# Mutational analysis of a nanobody designed against Cycas taitungensis uS15c

Target, small ribosomal subunit protein uS15c: MPKNSPIRSSLILKERRRSVESQIYHLTDRILRLTHHLELHRRDYSSQRGLWQILGKRKRLLVYLSKRNRPRYEDLIGQLSIRGLKIR

Starting nanobody (VHH): EVQLVESGGGLVQPGGSLTLSCAASGSSLGDMVNAWYRQAPGKKRELVAGILDIDLFLYMDSVKGRFTISRDNAKNSVYLQMNSLRAEDTAVYYCAAMDLTGPPNDYWGQGTLVTVSS

The site was a largely helical surface with a hydrophobic patch around target L38, W52 and L55, bordered by target E39 and many basic residues. Binder V33, L52, M98 and L100 gathered around target W52, CDR2 reached toward the target's C-terminal loop, and the framework lay along target residues 38 to 48.

All structures and binding outcomes here came from computation, and none was measured. A script chose the mutations and applied them to the parent sequence, meaning the best design so far, which was replaced only when a variant outranked it. Numbering is sequential along each chain and follows no antibody scheme. Residues not labelled as the target's belong to the binder.

## 1. D53S and L100R

D53 in CDR2 formed a salt bridge with target R58, while L100 in CDR3 rested against target W52, L55 and G56. In silico, the variant's predicted affinity fell far below that of the parent sequence. No reliable pose emerged. Removing an acid and adding an arginine beside a basic surface may both have been unfavorable.

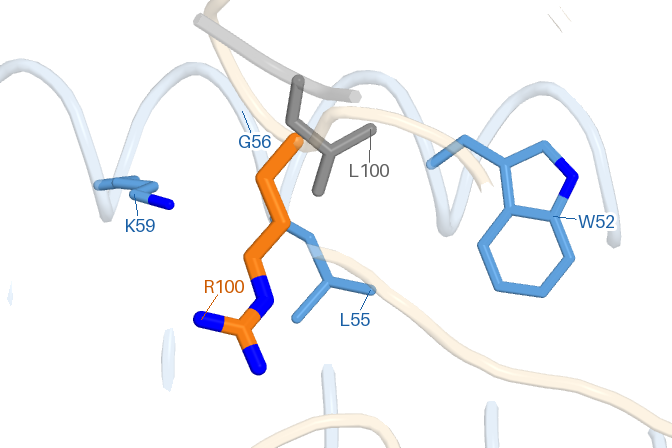
L100R overlaid on the earlier pose near target W52, L55, G56 and K59, with the old side chain gray, the new one orange and target residues blue. Only one of the repeated predictions is pictured each time, with dashes for its possible hydrogen bonds; the discussion ignores those that don't recur across predictions.

## 2. L100T

This mutation replaced only the leucine lying against target W52, L55 and G56. Applied to the parent sequence, L100T favored predicted binding and was carried forward. T100 retained contact with target W52 and made a backbone hydrogen bond to target R60. L58 and K64 gained packing against target E39, while M60 lost target L38. A smaller, more polar residue may have let CDR3 settle better at the basic edge of the patch.

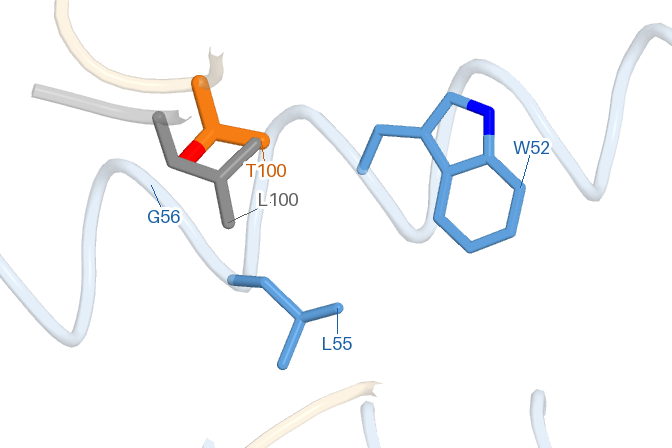
L100T beside target W52, L55 and G56.

## 3. D53E

D53 paired with target R58 and also touched target I87. In simulations of the complex, the D53E variant was predicted to bind about as favorably as the parent sequence, and it was not retained. Glutamate preserved the salt bridge and reached target L55, although L52 lost contact with target T35 and L58 with target E39. The position apparently accommodated a longer side chain that kept the negative charge.

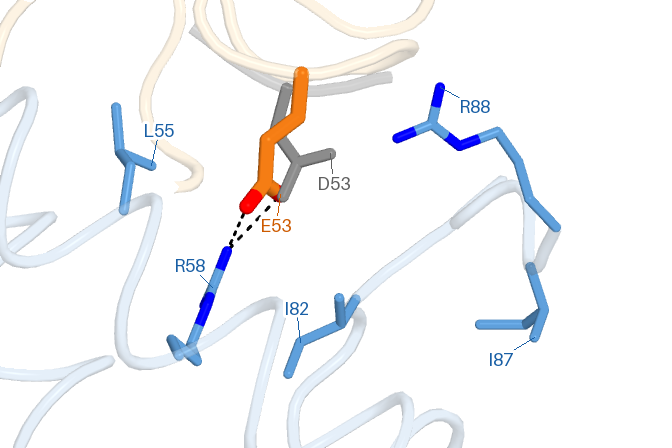
D53E among target L55, R58, I87 and R88.

## 4. M32E and L58K

M32 in CDR1 had no stable partner, whereas L58 in CDR2 lay against target T35, L38 and E39. In this model, the two mutations appeared to leave the nanobody much worse at binding. The complex could not be placed with confidence. Putting a charge into the leucine's packing site was a plausible cause, but an effect of M32E on CDR1 could not be excluded.

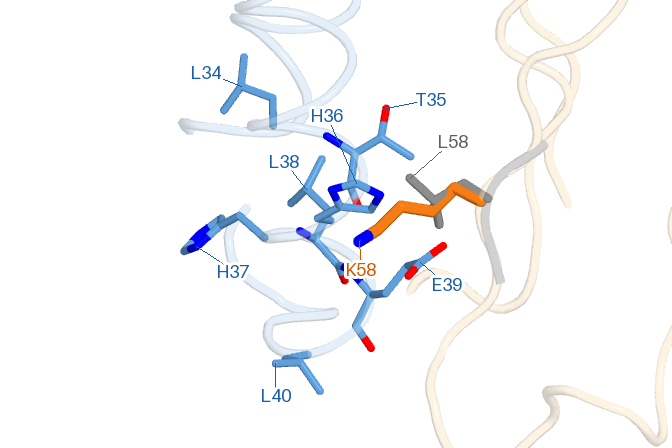
L58K superimposed on the earlier pose near target T35, L38 and E39.

## 5. D53F and M98L

D53 engaged target R58 and I87, and M98 in CDR3 leaned on target W52. Together, the mutations were expected to weaken the complex greatly. No dependable binding geometry was obtained. Phenylalanine cannot form a salt bridge, which offered a likely explanation, although the branched leucine might also have fitted poorly against the target's tryptophan.

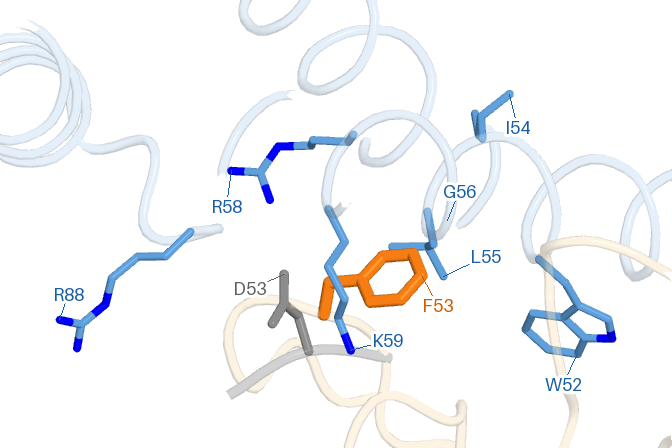
D53F overlaid on the earlier pose near target W52, L55, R58 and R88.

## 6. G102E

G102 in CDR3 only grazed target R60. G102E was judged neutral for predicted binding, and the parent sequence stood. The glutamate formed a salt bridge with target R60, while T100 shifted its packing from target W52 to target G56. An ion pair at the rim may have repaid little more than the cost of shedding water, or the shift may have offset it.

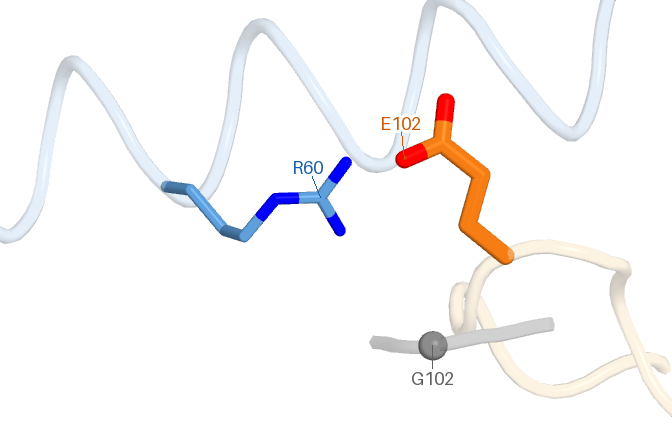
G102E beside target R60.

## 7. D55N

D55 in CDR2 made marginal contact with target R88. The variant's computed affinity was on par with that of the parent sequence, which was kept. N55 had no persistent target contact. Because asparagine removes the charge while preserving size, this acid probably contributed little despite its basic neighbor.

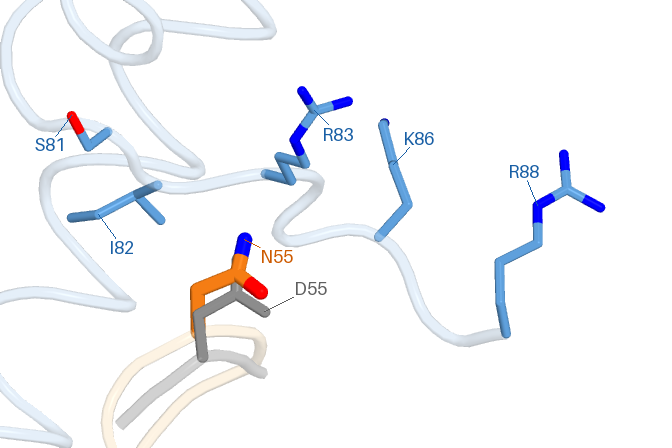
D55N near target R83, K86 and R88.

## 8. D53W and M98W

D53 contacted target R58 and I87, and M98 contacted target W52. Introduced into the parent sequence, the two tryptophans strongly disfavored modelled binding. The nanobody adopted a different pose, with W53 against target I87 and R88 and W98 against target K59. The added bulk and the missing salt bridge may have made the original arrangement untenable, but the two mutations' effects could not be separated.

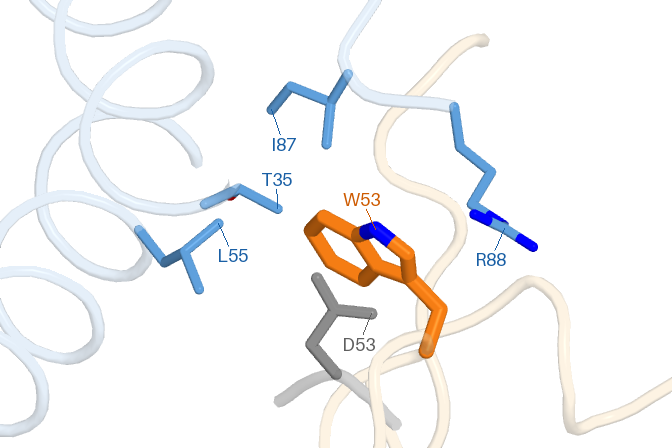
D53W near target T35, L55, I87 and R88, with the old binder laid onto the new pose.

## 9. Y59W and D106N

Y59 in CDR2 lightly brushed target E39, and D106 in CDR3 formed a salt bridge with target R49. The variant was predicted to bind less favorably than the parent sequence. W59 remained peripheral, N106 had no steady partner, and L58 and K64 lost packing against target E39. Either the broken ion pair or a disturbance from the larger ring could have accounted for the decline.

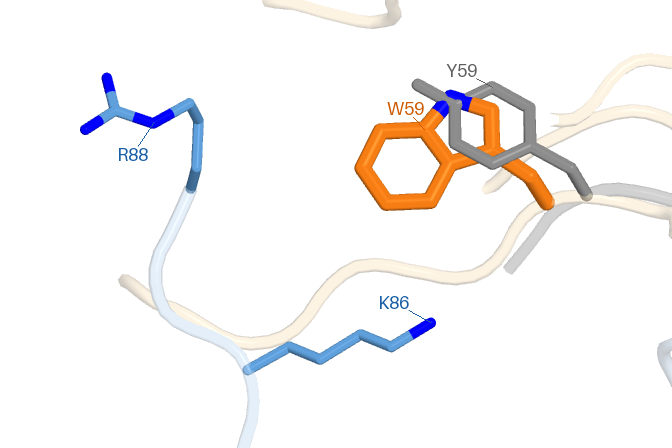
Y59W with target K86 and R88.

## 10. L52N and L56I

In CDR2, L52 nestled among target T35, W52 and L55, and L56 touched target I87. In this model, the pair left the nanobody far worse at binding. Its pose was unresolved. A polar amide would be poorly matched to the hydrophobic patch, making L52N the more obvious suspect, although it was never tested alone.

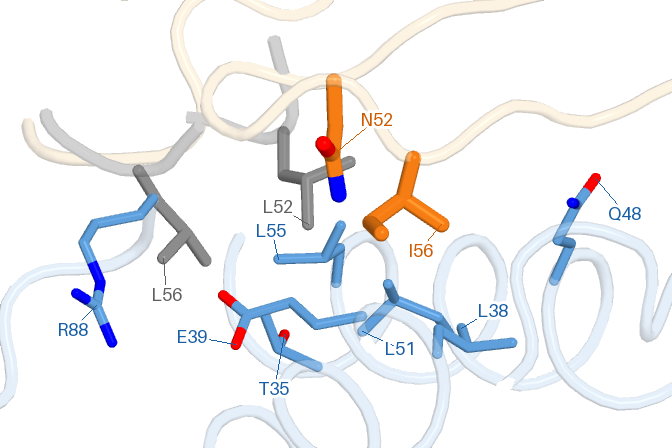
L52N and L56I with target T35, L38, L51, L55 and R88.

## 11. L56W and L58I

L56 lay against target I87, and L58 against target T35, L38 and E39. The mutations were expected to destabilize the complex severely. No trustworthy pose was available to show why. Both replacements were hydrophobic, suggesting that shape also mattered: tryptophan is much larger than leucine, and isoleucine branches closer to the backbone.

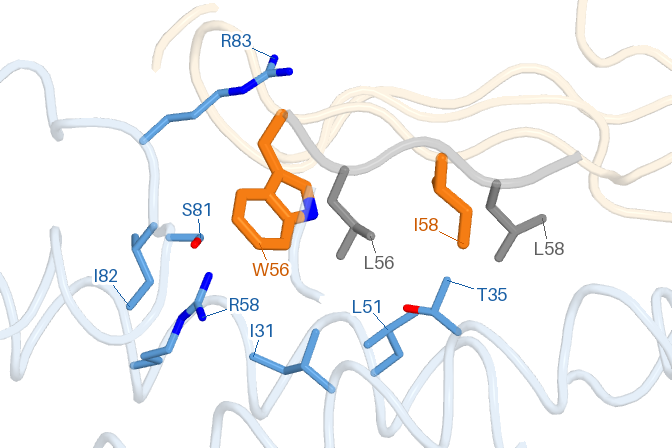
L56W and L58I with target I31, T35, L51 and R58.

## 12. M98I and G102E

M98 rested on target W52, while G102 scarcely reached target R60. The combination was judged a winner for predicted binding, and both mutations joined L100T in the parent sequence. I98 stayed on target W52, P104 gained contact with that ring, and Y59 gained a backbone hydrogen bond to target E39. E102 only skimmed target R60 this time. Since G102E alone had been neutral, the gain probably depended on M98I, alone or in concert with it. The less flexible isoleucine may have helped organize CDR3 around the tryptophan.

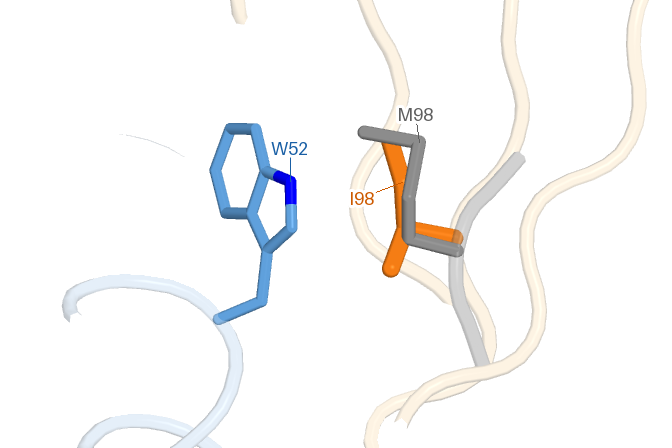
M98I beside target W52.

## 13. V33Y and P104Y

V33 in CDR1 touched target W52, and P104 in CDR3 lay across target R49, W52 and Q53. In silico, predicted affinity declined sharply relative to the new parent sequence. Y33 contacted target W52 and L55 and hydrogen-bonded to the latter's backbone, while Y104 kept only target R49 and Q53. Other packing appeared, including A35 against target W52, but Y37 lost packing against target Q48 and Y59 lost its bond to target E39. The larger rings may have gained local contacts at the expense of the overall fit.

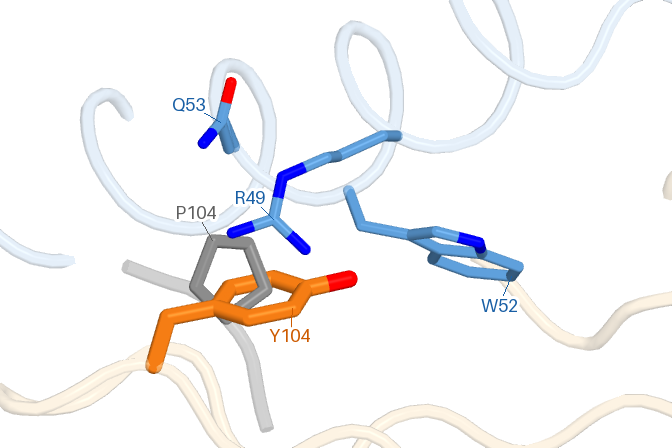
P104Y beside target R49, W52 and Q53.

## 14. Y59R and T101Y

Y59 made a backbone hydrogen bond to target E39, and T101 in CDR3 just reached target R60. Applied to the parent sequence, the mutations disfavored predicted binding. Despite its complementary charge, R59 only grazed target E39, and Y101 made glancing contact with target R60 and R88. The lost hydrogen bond, with nothing substantial replacing it, may have explained the result.

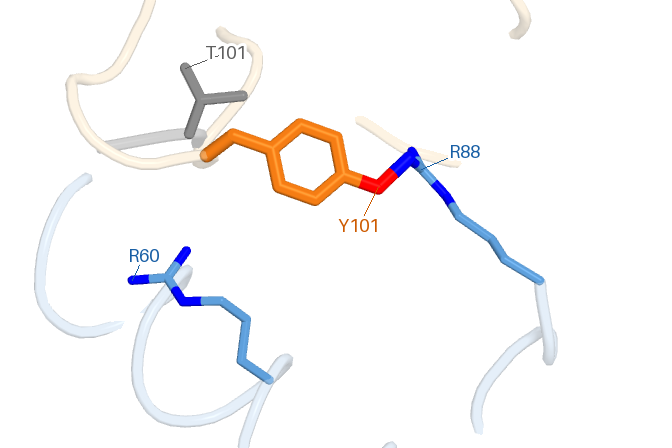
T101Y near target R60 and R88.

## 15. Y59F

This mutation removed the hydroxyl from Y59, whose backbone bonded to target E39. In simulations, the variant was predicted to bind about as favorably as the parent sequence, and it was not adopted. F59 preserved the backbone bond. The hydroxyl therefore seemed dispensable, with a similarly sized ring sufficient to maintain the local geometry.

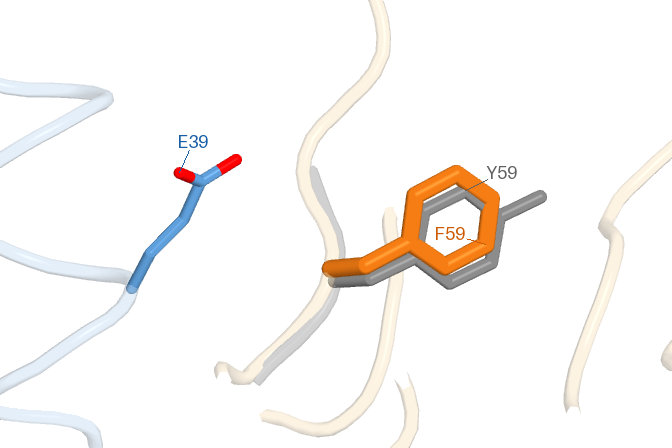
Y59F beside target E39.

## 16. L58R

In the parent sequence, L58 sat against target T35 and E39. In this model, L58R alone made the nanobody much worse at binding. Arginine kept both contacts, adding a hydrogen bond to target T35 and a salt bridge with target E39. However, L47 lost contact with target Q48, and Y59 lost its backbone bond to target E39. The new polar interactions apparently could not compensate for fitting a long, charged side chain into the leucine's place.

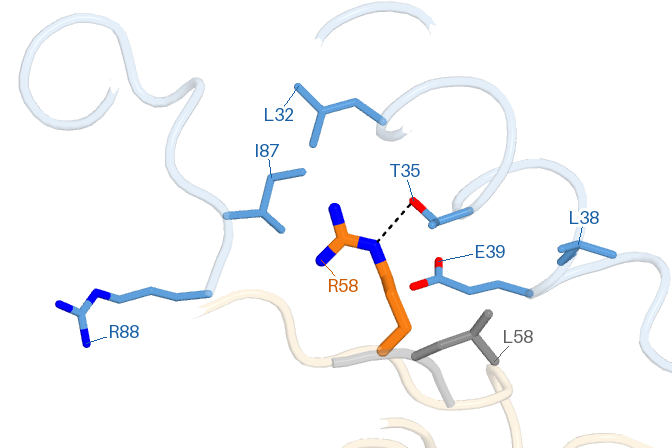
L58R among target L32, T35, L38 and E39.

## 17. F57K and P103Y

F57 in CDR2 made faint contact with target T35 and E39, as did P103 in CDR3 with target R49. The mutations were expected to weaken the complex. K57 hardly reached target E39, Y103 had no stable partner, and neighboring P104 lost target W52 and Q53. The effect may have been indirect, for instance through loss of a proline that shaped CDR3, though neither mutation was isolated.

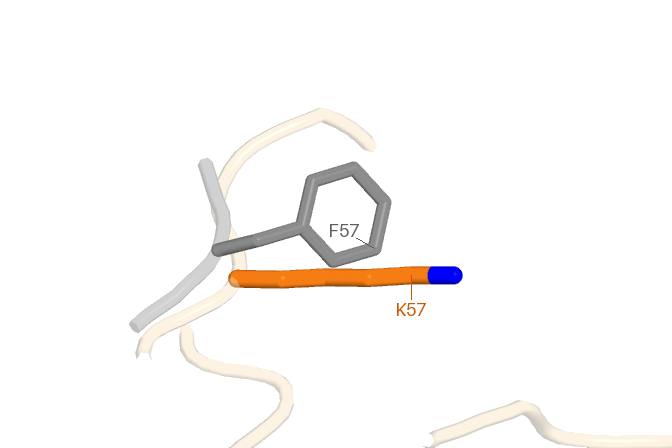
F57K, with no target residue near enough to be drawn.

## 18. L58N and P104W

L58 contacted target T35 and E39, and P104 contacted target R49, W52 and Q53. The pair was judged a loser for predicted binding, by a wide margin. N58 touched target T35 and hydrogen-bonded to its backbone but lost target E39, while W104 retained the proline's partners. The Y59 backbone bond to target E39 again disappeared. A polar residue at 58, extra bulk at 104, or both may have shifted the fit.

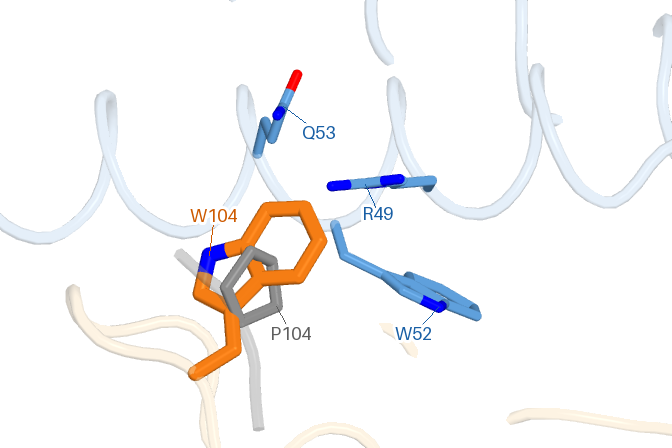
P104W beside target R49, W52 and Q53.

## Final design and target preferences

The best design was variant 12, which carried M98I, L100T and G102E and was predicted to bind far better than the starting nanobody, with a confidently modelled interface.

Final sequence: EVQLVESGGGLVQPGGSLTLSCAASGSSLGDMVNAWYRQAPGKKRELVAGILDIDLFLYMDSVKGRFTISRDNAKNSVYLQMNSLRAEDTAVYYCAAIDTTEPPNDYWGQGTLVTVSS

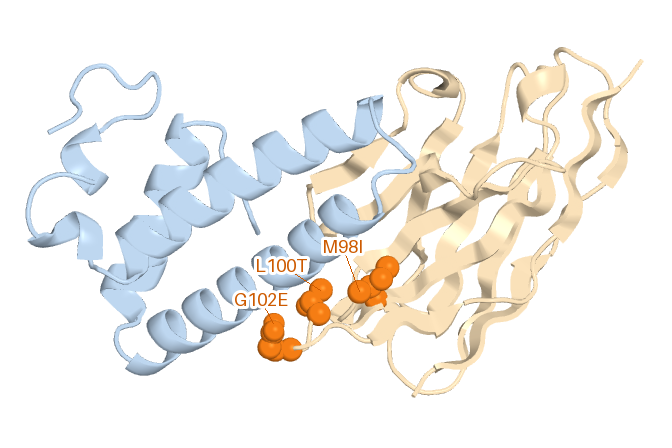
The final complex, with the target pale blue, the binder pale orange and side chains differing from the start shown as orange spheres.

The predictions favored compact side chains around target W52: V33, L52, I98 and P104, with threonine preferred to leucine at 100. In CDR2, they favored an acid at 53, either aspartate or glutamate, facing target R58, and leucine at 58 against target T35 and E39. Tyrosine or phenylalanine at 59 supported the backbone bond to target E39, while charge at 55 or 102 mattered little on its own. The framework, never mutated, supplied salt bridges from E46 to target R42 and R43 and from K64 to target E39, along with hydrogen bonds from Y37, R45, L47 and D61.

The predictions disfavored arginine at 58 most directly. Paired mutations also argued, less conclusively, against other replacements there, a polar residue at 52, loss of the acids at 53 or 106, and large aromatics around target W52. Overall, the modelled target favored a close fit and preserved backbone hydrogen bonds over added bulk or extra salt bridges.